# Mutating a nanobody against a DUF7793 protein

The surface that this nanobody covers is a helical stretch and a neighbouring loop of a DUF7793 domain-containing protein from Flavobacteriales. It offers aromatic rings, a methionine and small alanines, bordered by positively charged arginines. All structures and binding effects described here are computed, and none was measured experimentally.

Target sequence: MSNIRNYRECPYAETWLEDGITVQKYKKGLRVNFEVAKILVNERLAVTEGVTRPGLADISGLYWTTDSKAMKFLSSPEATKLVSAGGFYISNFAQRMAMRFFQSVSKEPPIPTKIFDNREAAMEWLKQFTLEKLN

Starting nanobody: QVQLVESGGGLVQSGDSLRLSCTASGRSISNFPMGWYRQAPGKRRELVADILTPRSIDYADSVKGRFTISRDNTKDTVYLQMNSLKPEDTAVYYCNAIDPFQFQLYWGKGTQVTVSS

Predicted complex (target, then binder):
């Protein structure tokens, strides 16, 4: 059974801890500009309990456009504070391919990242980076 | 806005080669992620090859070593060179392109490839 706690909701996303993994689920139709990206990071930090954790971005069923400033910020050291690894669950094919493209032309983030089309596979991969496993 | 047209399909014998072309019109797509997919009757559409950047090219295991994806940015065209064709390569081949900024997906209408034994 999954252990879920610290649930929060804002206009852009729901955020919680699930089995020691920070999960952030984007709301449908969300457009992530730089200002929204900063809010999303703050929501994630609000649930970590001051502990470095793997994080899942759940972008299921979402159609969104983000500018390059937001994408650059989200991969920065500031936006990855207290993140040990980043998993991106992206159900939409075009959005998944767009993310792969941007990763191929961008500076690598300071943490491991991986793109998934299956949520359970993302969660299983992220378990490797929980505090228990890192020790 | 962007229209993709495939060409180069046809009926060939096992062991033959074909080159498929996919040409864009409407606007330049020279930097868009692009790929080739195929669908045989009664089967799901499957990846054959994609090219995200000049250094990021992937192939399905079933075509590795036989097929090559390439692009010519001066012609807004992506190619699929298909060598050592087998009857199991028989399918409609589709080209796609993704606008990575607008998340828009474009598909061509497909071109038939038939490989007889």
């Amino acid at each position: 059974m999954s252990n879920i706690r610290n649930y929060r909701e804002c206009p852009y996303a729901e955020t919680w801890l699930e089995d020691g993994i920070t999960v952030q689920k984007y709301k449908k139709g969300l457009r992530v500009n730089f200002e929204v990206a900063k809010i999303l990071v703050n929501e994630r930090l609000a649930v970590t309990e001051g502990v470095t954790r793997p994080g899942l971005a759940d972008i299921s069923g979402l159609y969104w456009t983000t500018d390059s400033k937001a994408m650059k910020f989200l991969s920065s050291p500031e936006a990855t504070k207290l993140v040990s690894a980043g998993g991106f669950y992206i159900s939409n094919f075009a959005q998944r391919m767009a993310m792969r493209f941007f990763q191929s032309v961008s500076k690598e983030p300071p943490i491991p990242t991986k793109i998934f089309d299956n949520r359970e596979a993302a969660m299983e991969w992220l378990k490797q980076f929980t505090l228990e496993k890192l020790n | 806005q962007v229209q993709l047209v495939e060409s180069g399909g046809g009926l060939v014998q096992s062991g033959d080669s074909l080159r498929l072309s996919c040409t864009a019109s409407g606007r330049s797509i020279s930097n868009f992620p692009m790929g080739w997919y195929r669908q045989a009757p009664g089967k799901r559409r499957e990846l054959v090859a994609d090219i995200l950047t000049p250094r990021s090219i992937d192939y399905a295991d079933s075509v590795k070593g036989r097929f090559t994806i390439s692009r010519d940015n001066t012609k807004d065209t992506v190619y699929l060179q298909m060598n050592s064709l087998k009857p199991e390569d028989t399918a409609v081949y589709y080209c796609n392109a993704i606008d990575p900024f607008q998340f828009q997906l474009y598909w061509g209408k497909g071109t038939q490839v038939t490989v007889s034994s």

Residues are numbered sequentially along each chain, without an antibody numbering scheme. On the target, the helical stretch runs from F93 to S104 and the loop includes W64. Each trial mutates the best design so far, called the incumbent, and is compared with it.

## Trial 1: P33I

The binder's P33, in CDR1, rests against target F101. With isoleucine here, the nanobody is a far poorer predicted binder, and the starting design stays. No reliable binding arrangement emerges, so contacts cannot explain the loss. The larger side chain may fit poorly beside the helix.

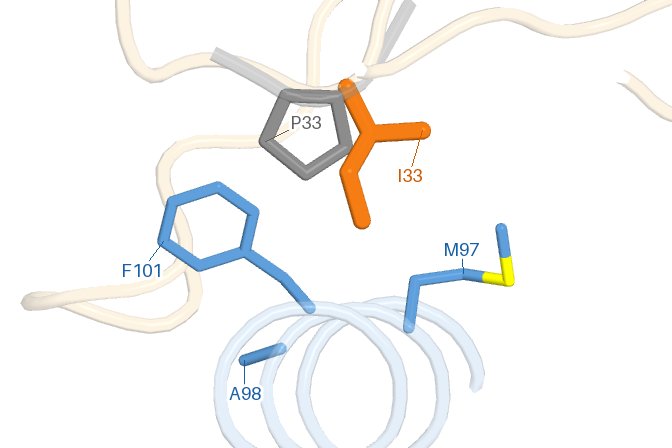
P33I is overlaid on the incumbent's pose near target M97, A98 and F101, with the old side chain gray, the new one orange and target residues blue. In every panel, a dashed line is a polar contact in that particular model; the text goes by what most predictions agree on, which may be fewer bonds.

## Trial 2: L52W + N96Y + I98N

In CDR2, L52 contacts target R100. In CDR3, N96 grazes target F93 and I98 lies against target M97. The triple mutant is predicted to bind far worse and is discarded. It cannot be placed confidently on the target. Two bulky rings could cause crowding, and asparagine gives up a hydrophobic side chain, but these effects cannot be separated.

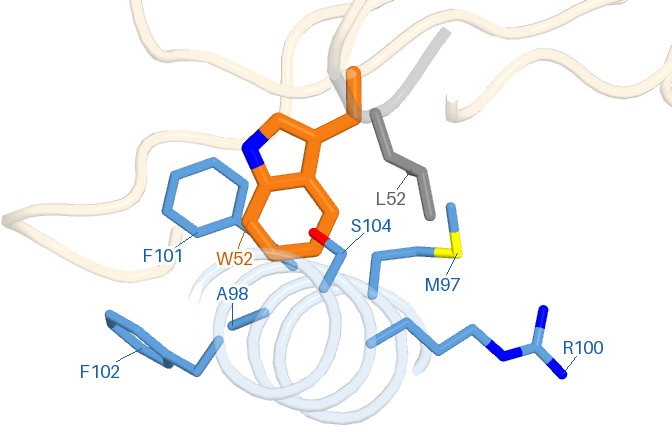
L52W is overlaid on the incumbent's pose beside target M97, R100, F101 and S104.

## Trial 3: F103Y

F103 in CDR3 touches target W64, T65, Q95 and A98, spanning loop and helix. When tyrosine adds a hydroxyl to its ring, the modelled interface improves, and F103Y is carried forward. Y103 still contacts W64, Q95 and A98, and it forms a hydrogen bond to the backbone of W64. The likely benefit is a polar anchor gained while most aromatic packing survives.

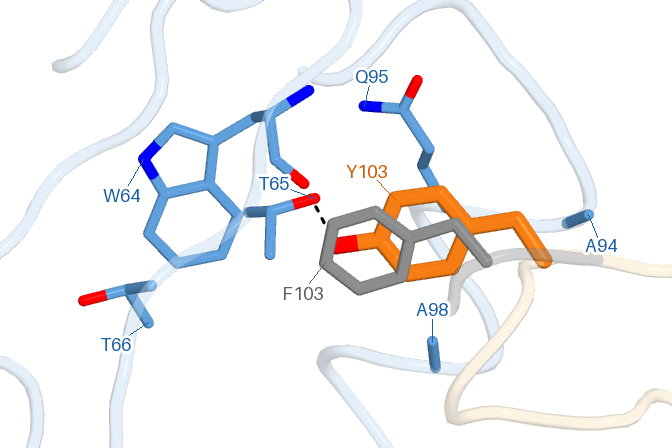
F103Y is shown with target W64, T65, Q95 and A98.

## Trial 4: L52V

Valine shortens the CDR2 leucine that leans on target R100. This mutation is expected to enhance affinity and joins the incumbent. V52 touches both R100 and F101 of the target. Nearby, binder T53 gains packing and a hydrogen bond with target S104, while binder D50 reaches target M97. A smaller side chain probably lets CDR2 settle closer to the helix.

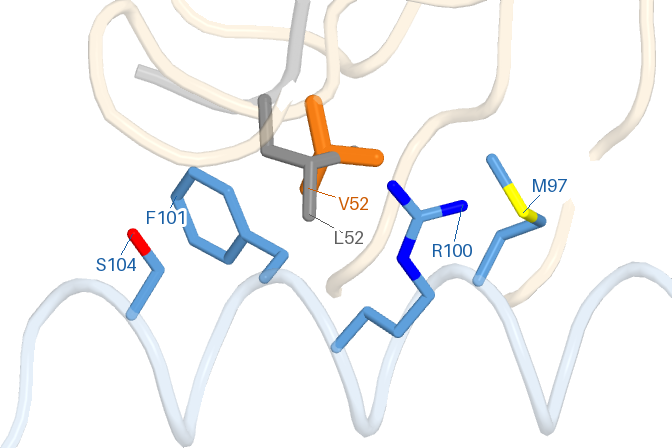
L52V is shown with target M97, R100, F101 and S104.

## Trial 5: N96G

Glycine removes the side chain of binder N96, which only brushes target F93. The modelled interface deteriorates sharply, so the incumbent keeps asparagine. G96 remains marginal to the interface, but the nanobody shifts. Its P33 and T53 lose target F101, and the hydrogen bond from T53 to target S104 breaks. New contacts with target M97 and R96, including a salt bridge from binder D50 to R96, apparently do not compensate.

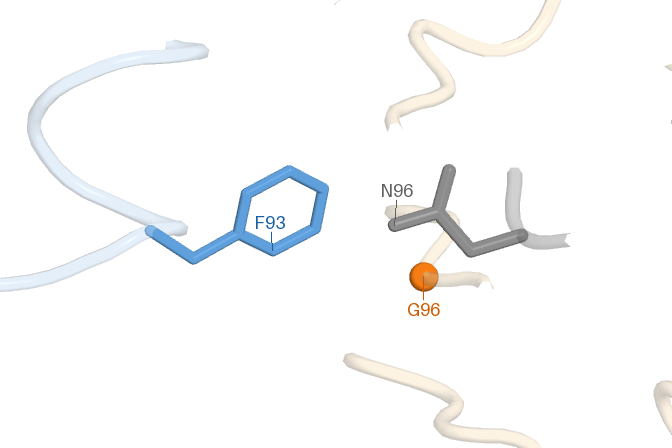
N96G is shown with target F93.

## Trial 6: P33V + N96G + I98L

Here N96G accompanies mutations at P33, which touches target F101, and I98, which now contacts target F93, A94 and M97. The result is a far better predicted binder, and all three mutations enter the incumbent.

The nanobody shifts again. V33 covers target M97 and F101, L98 lies on A94, M97 and A98, and G96 just grazes M97. Binder Y37, R45 and D50 gain packing against target M97, F93 and R100, respectively. Meanwhile, D50 leaves M97, and T53 loses its F101 contact and S104 hydrogen bond.

Since N96G was unfavourable alone, its effect may depend on neighbours that suit a shifted position. No single mutation can take the credit.

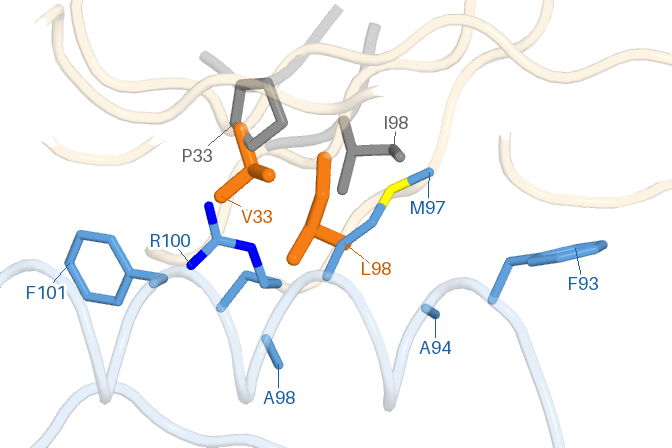
I98L and P33V are shown with target F93, A94, M97, A98 and F101.

## Trial 7: D50G

D50 in CDR2 lies against target R100 and forms a salt bridge with it. Replacing it with glycine is expected to reduce affinity greatly, and the aspartate stays. The variant has no dependable modelled complex. Losing the arginine's charge partner is a plausible cause, as is added backbone flexibility.

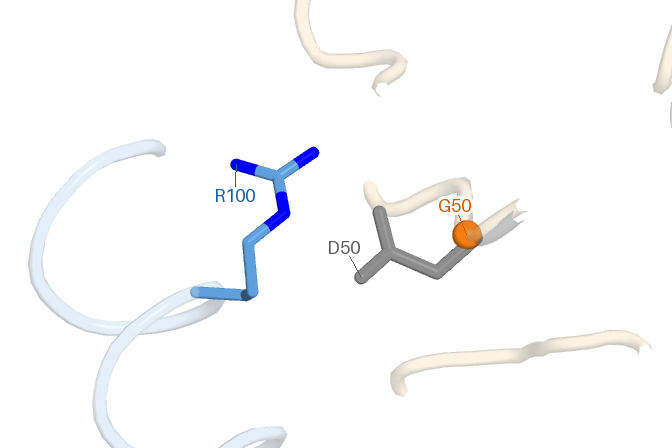
D50G is overlaid on the incumbent's pose next to target R100.

## Trial 8: P100L

The binder's P100, in CDR3, touches target F101, and its backbone hydrogen-bonds to target W64 and T66. The leucine variant is predicted to bind much worse and is dropped. L100 contacts target A98 and F101 but lacks both hydrogen bonds. The adjacent binder F101 also loses contact with target T66 and F101. Proline's rigid ring probably shapes CDR3 to meet the target loop.

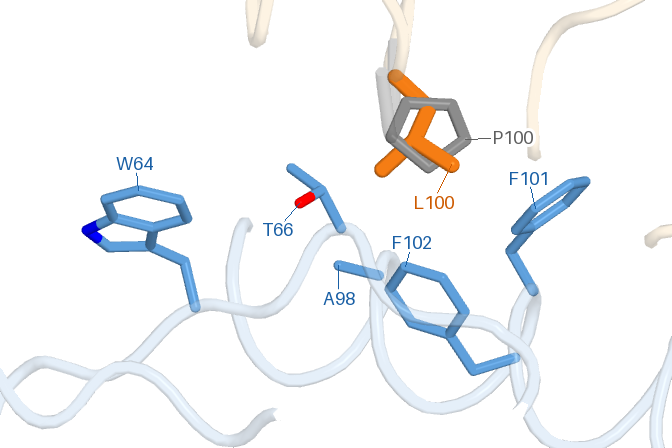
P100L is shown with target W64, T66, A98 and F101.

## Trial 9: D50E + S56Q + L98S

Two CDR2 residues hold target R100, D50 by a salt bridge and S56 by hydrogen bonds. Both are lengthened, while L98, which covers target A94, M97 and A98, becomes serine. This makes a far poorer predicted binder, leaving the incumbent unchanged. Its placement is too uncertain to assign contacts. Longer side chains might misalign around R100 even with charge preserved, or serine might leave the hydrophobic patch uncovered.

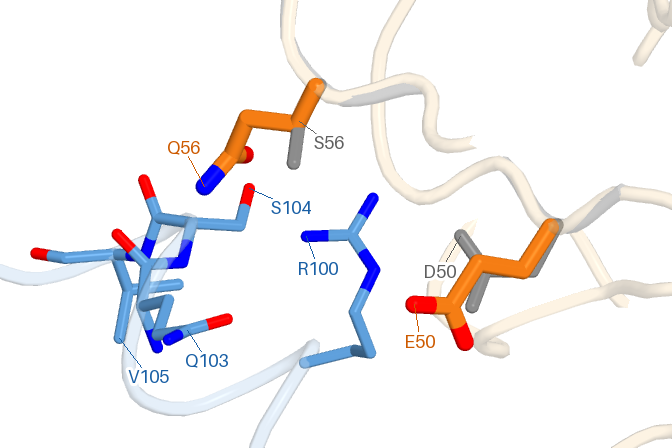
D50E and S56Q are overlaid on the incumbent's pose near target R100, Q103 and S104.

## Trial 10: L105R

L105 in CDR3 sits on target F93, A94 and M97. With arginine in its place, the nanobody is predicted to bind far worse, so leucine remains. No convincing bound arrangement is found. The likely difficulty is burying a charge against three nonpolar side chains.

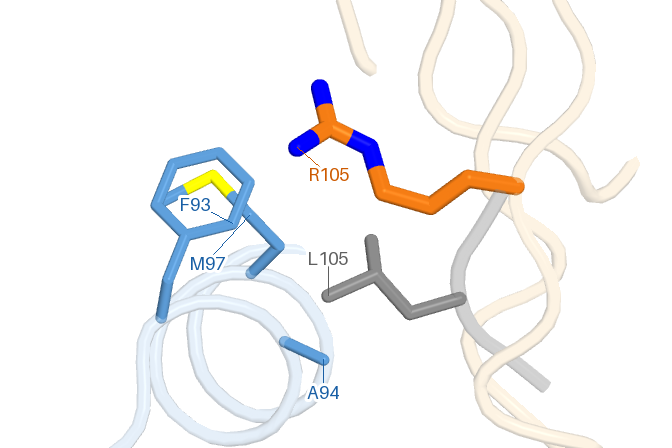
L105R is shown with target F93, A94 and M97.

## Trial 11: D58R

D58 in CDR2 forms a salt bridge with target R96 and touches target R100. On reversing its charge, the modelled interface deteriorates greatly, and the mutation is rejected. The salt bridge disappears, and R58 puts a positive charge close to R100. Attraction has probably turned into repulsion.

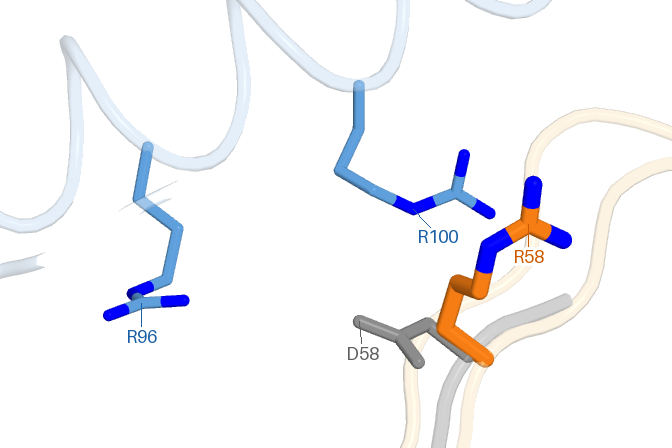
D58R is shown with target R96 and R100.

## Trial 12: V52T + F101S + Y103N

Binder V52 contacts target R100, F101 and S104. In CDR3, binder F101 touches target T66 and F101, and Y103 meets target Y63, W64 and A94. Together, the polar replacements are expected to reduce affinity substantially, and none is kept.

T52 loses target F101, S101 only skims T66, and N103 retains just W64, with a hydrogen bond to its backbone. Binder L98, P100 and L105 also lose interactions. Reduced packing seems to outweigh that bond and a new salt bridge from binder D50 to target R96.

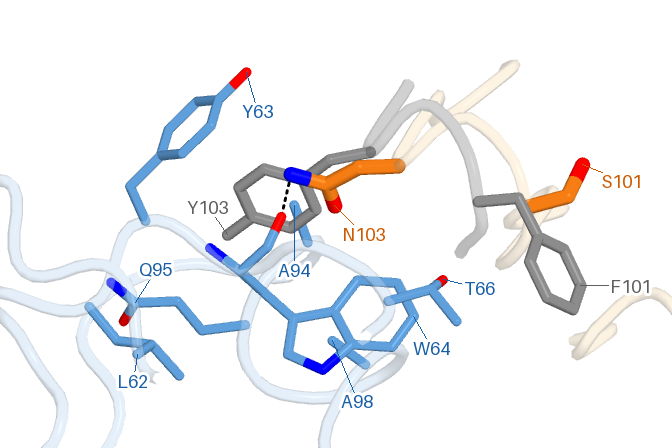
Y103N and F101S are shown with target Y63, W64, T66 and A94.

## Trial 13: D58N + L98I + Y103H

This trial neutralises D58, the partner of target R96. It also reshapes L98, on target A94, M97 and A98, and shrinks Y103, beside target Y63, W64 and A94. The variant is a much poorer predicted binder, and the incumbent stands.

N58 touches target R100 but makes no salt bridge. I98 trades target A98 for W64, while H103 loses A94 and hydrogen-bonds to the W64 backbone. Binder L105 loses target M97. The missing charge pair and the altered helix packing may both contribute.

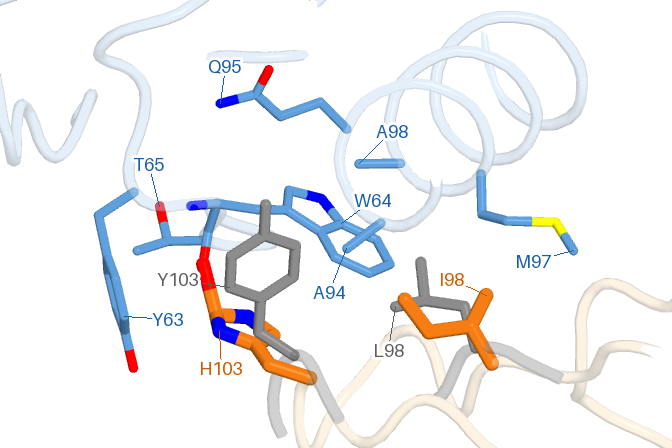
Y103H and L98I are shown with target Y63, W64, A94, M97 and A98.

## Trial 14: A97R

A97, at the base of CDR3, has only glancing contact with target M97. The arginine variant is predicted to bind far worse and is set aside. There is no trustworthy complex to explain why, although a long, charged side chain could disturb the nanobody's own loop structure.

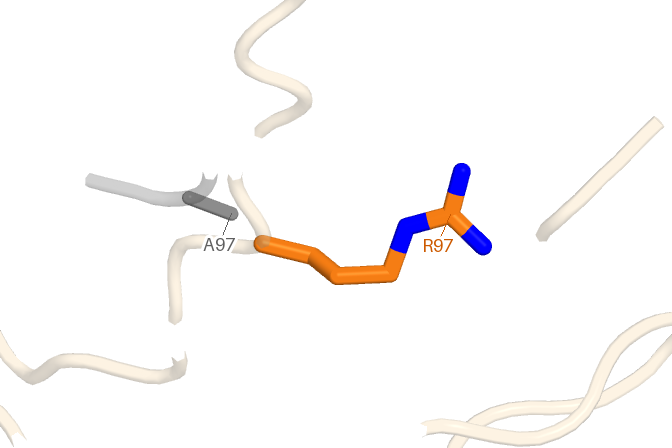
A97R is shown with no target residue near enough to draw.

## Trial 15: G96D + A97M + L98F

Three consecutive CDR3 residues grow larger. G96 and A97 scarcely reach target M97, whereas L98 rests on target A94, M97 and A98. The combination is expected to reduce affinity severely and is not adopted. Its position on the target is unresolved. Crowding or the new charge could be responsible.

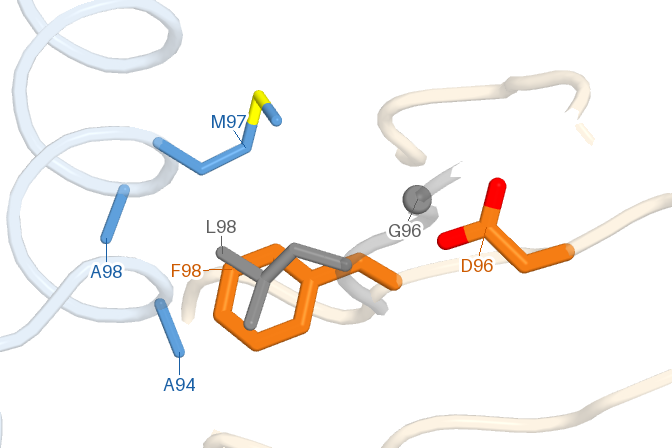
L98F and G96D are shown with target A94, M97 and A98.

## The final design

The best design is the incumbent from trial 6, carrying P33V + L52V + N96G + I98L + F103Y. It is predicted to bind far better than the starting nanobody, and its interface is modelled with confidence.

Final sequence: QVQLVESGGGLVQSGDSLRLSCTASGRSISNFVMGWYRQAPGKRRELVADIVTPRSIDYADSVKGRFTISRDNTKDTVYLQMNSLKPEDTAVYYCGALDPFQYQLYWGKGTQVTVSS

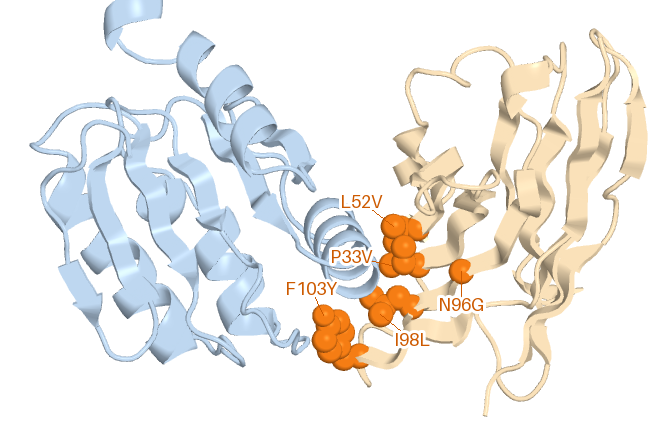
The final complex is shown with the target pale blue, the binder pale orange and the mutated side chains as orange spheres.

## What this target wants from a binder

On the helix's hydrophobic face (target F93, A94, M97, A98 and F101), the predictions favor modest aliphatic side chains: binder V33, V52, L98 and L105. Framework Y37, R45 and W107 add packing around target F93.

At target R96 and R100, they favor negative charge from binder D58 and D50, supported by hydrogen bonds from S56. Along the target loop from Y63 to T66, they favor proline at binder position 100 and aromatic rings at 101 and 103, with tyrosine preferred to phenylalanine at 103.

The predictions argue against removing either aspartate, placing positive charge at binder position 58 or 105, or exchanging several packing residues for polar ones. They also disfavor bulk at binder positions 96 and 97, although glycine at 96 is favored only in the company of V33 and L98.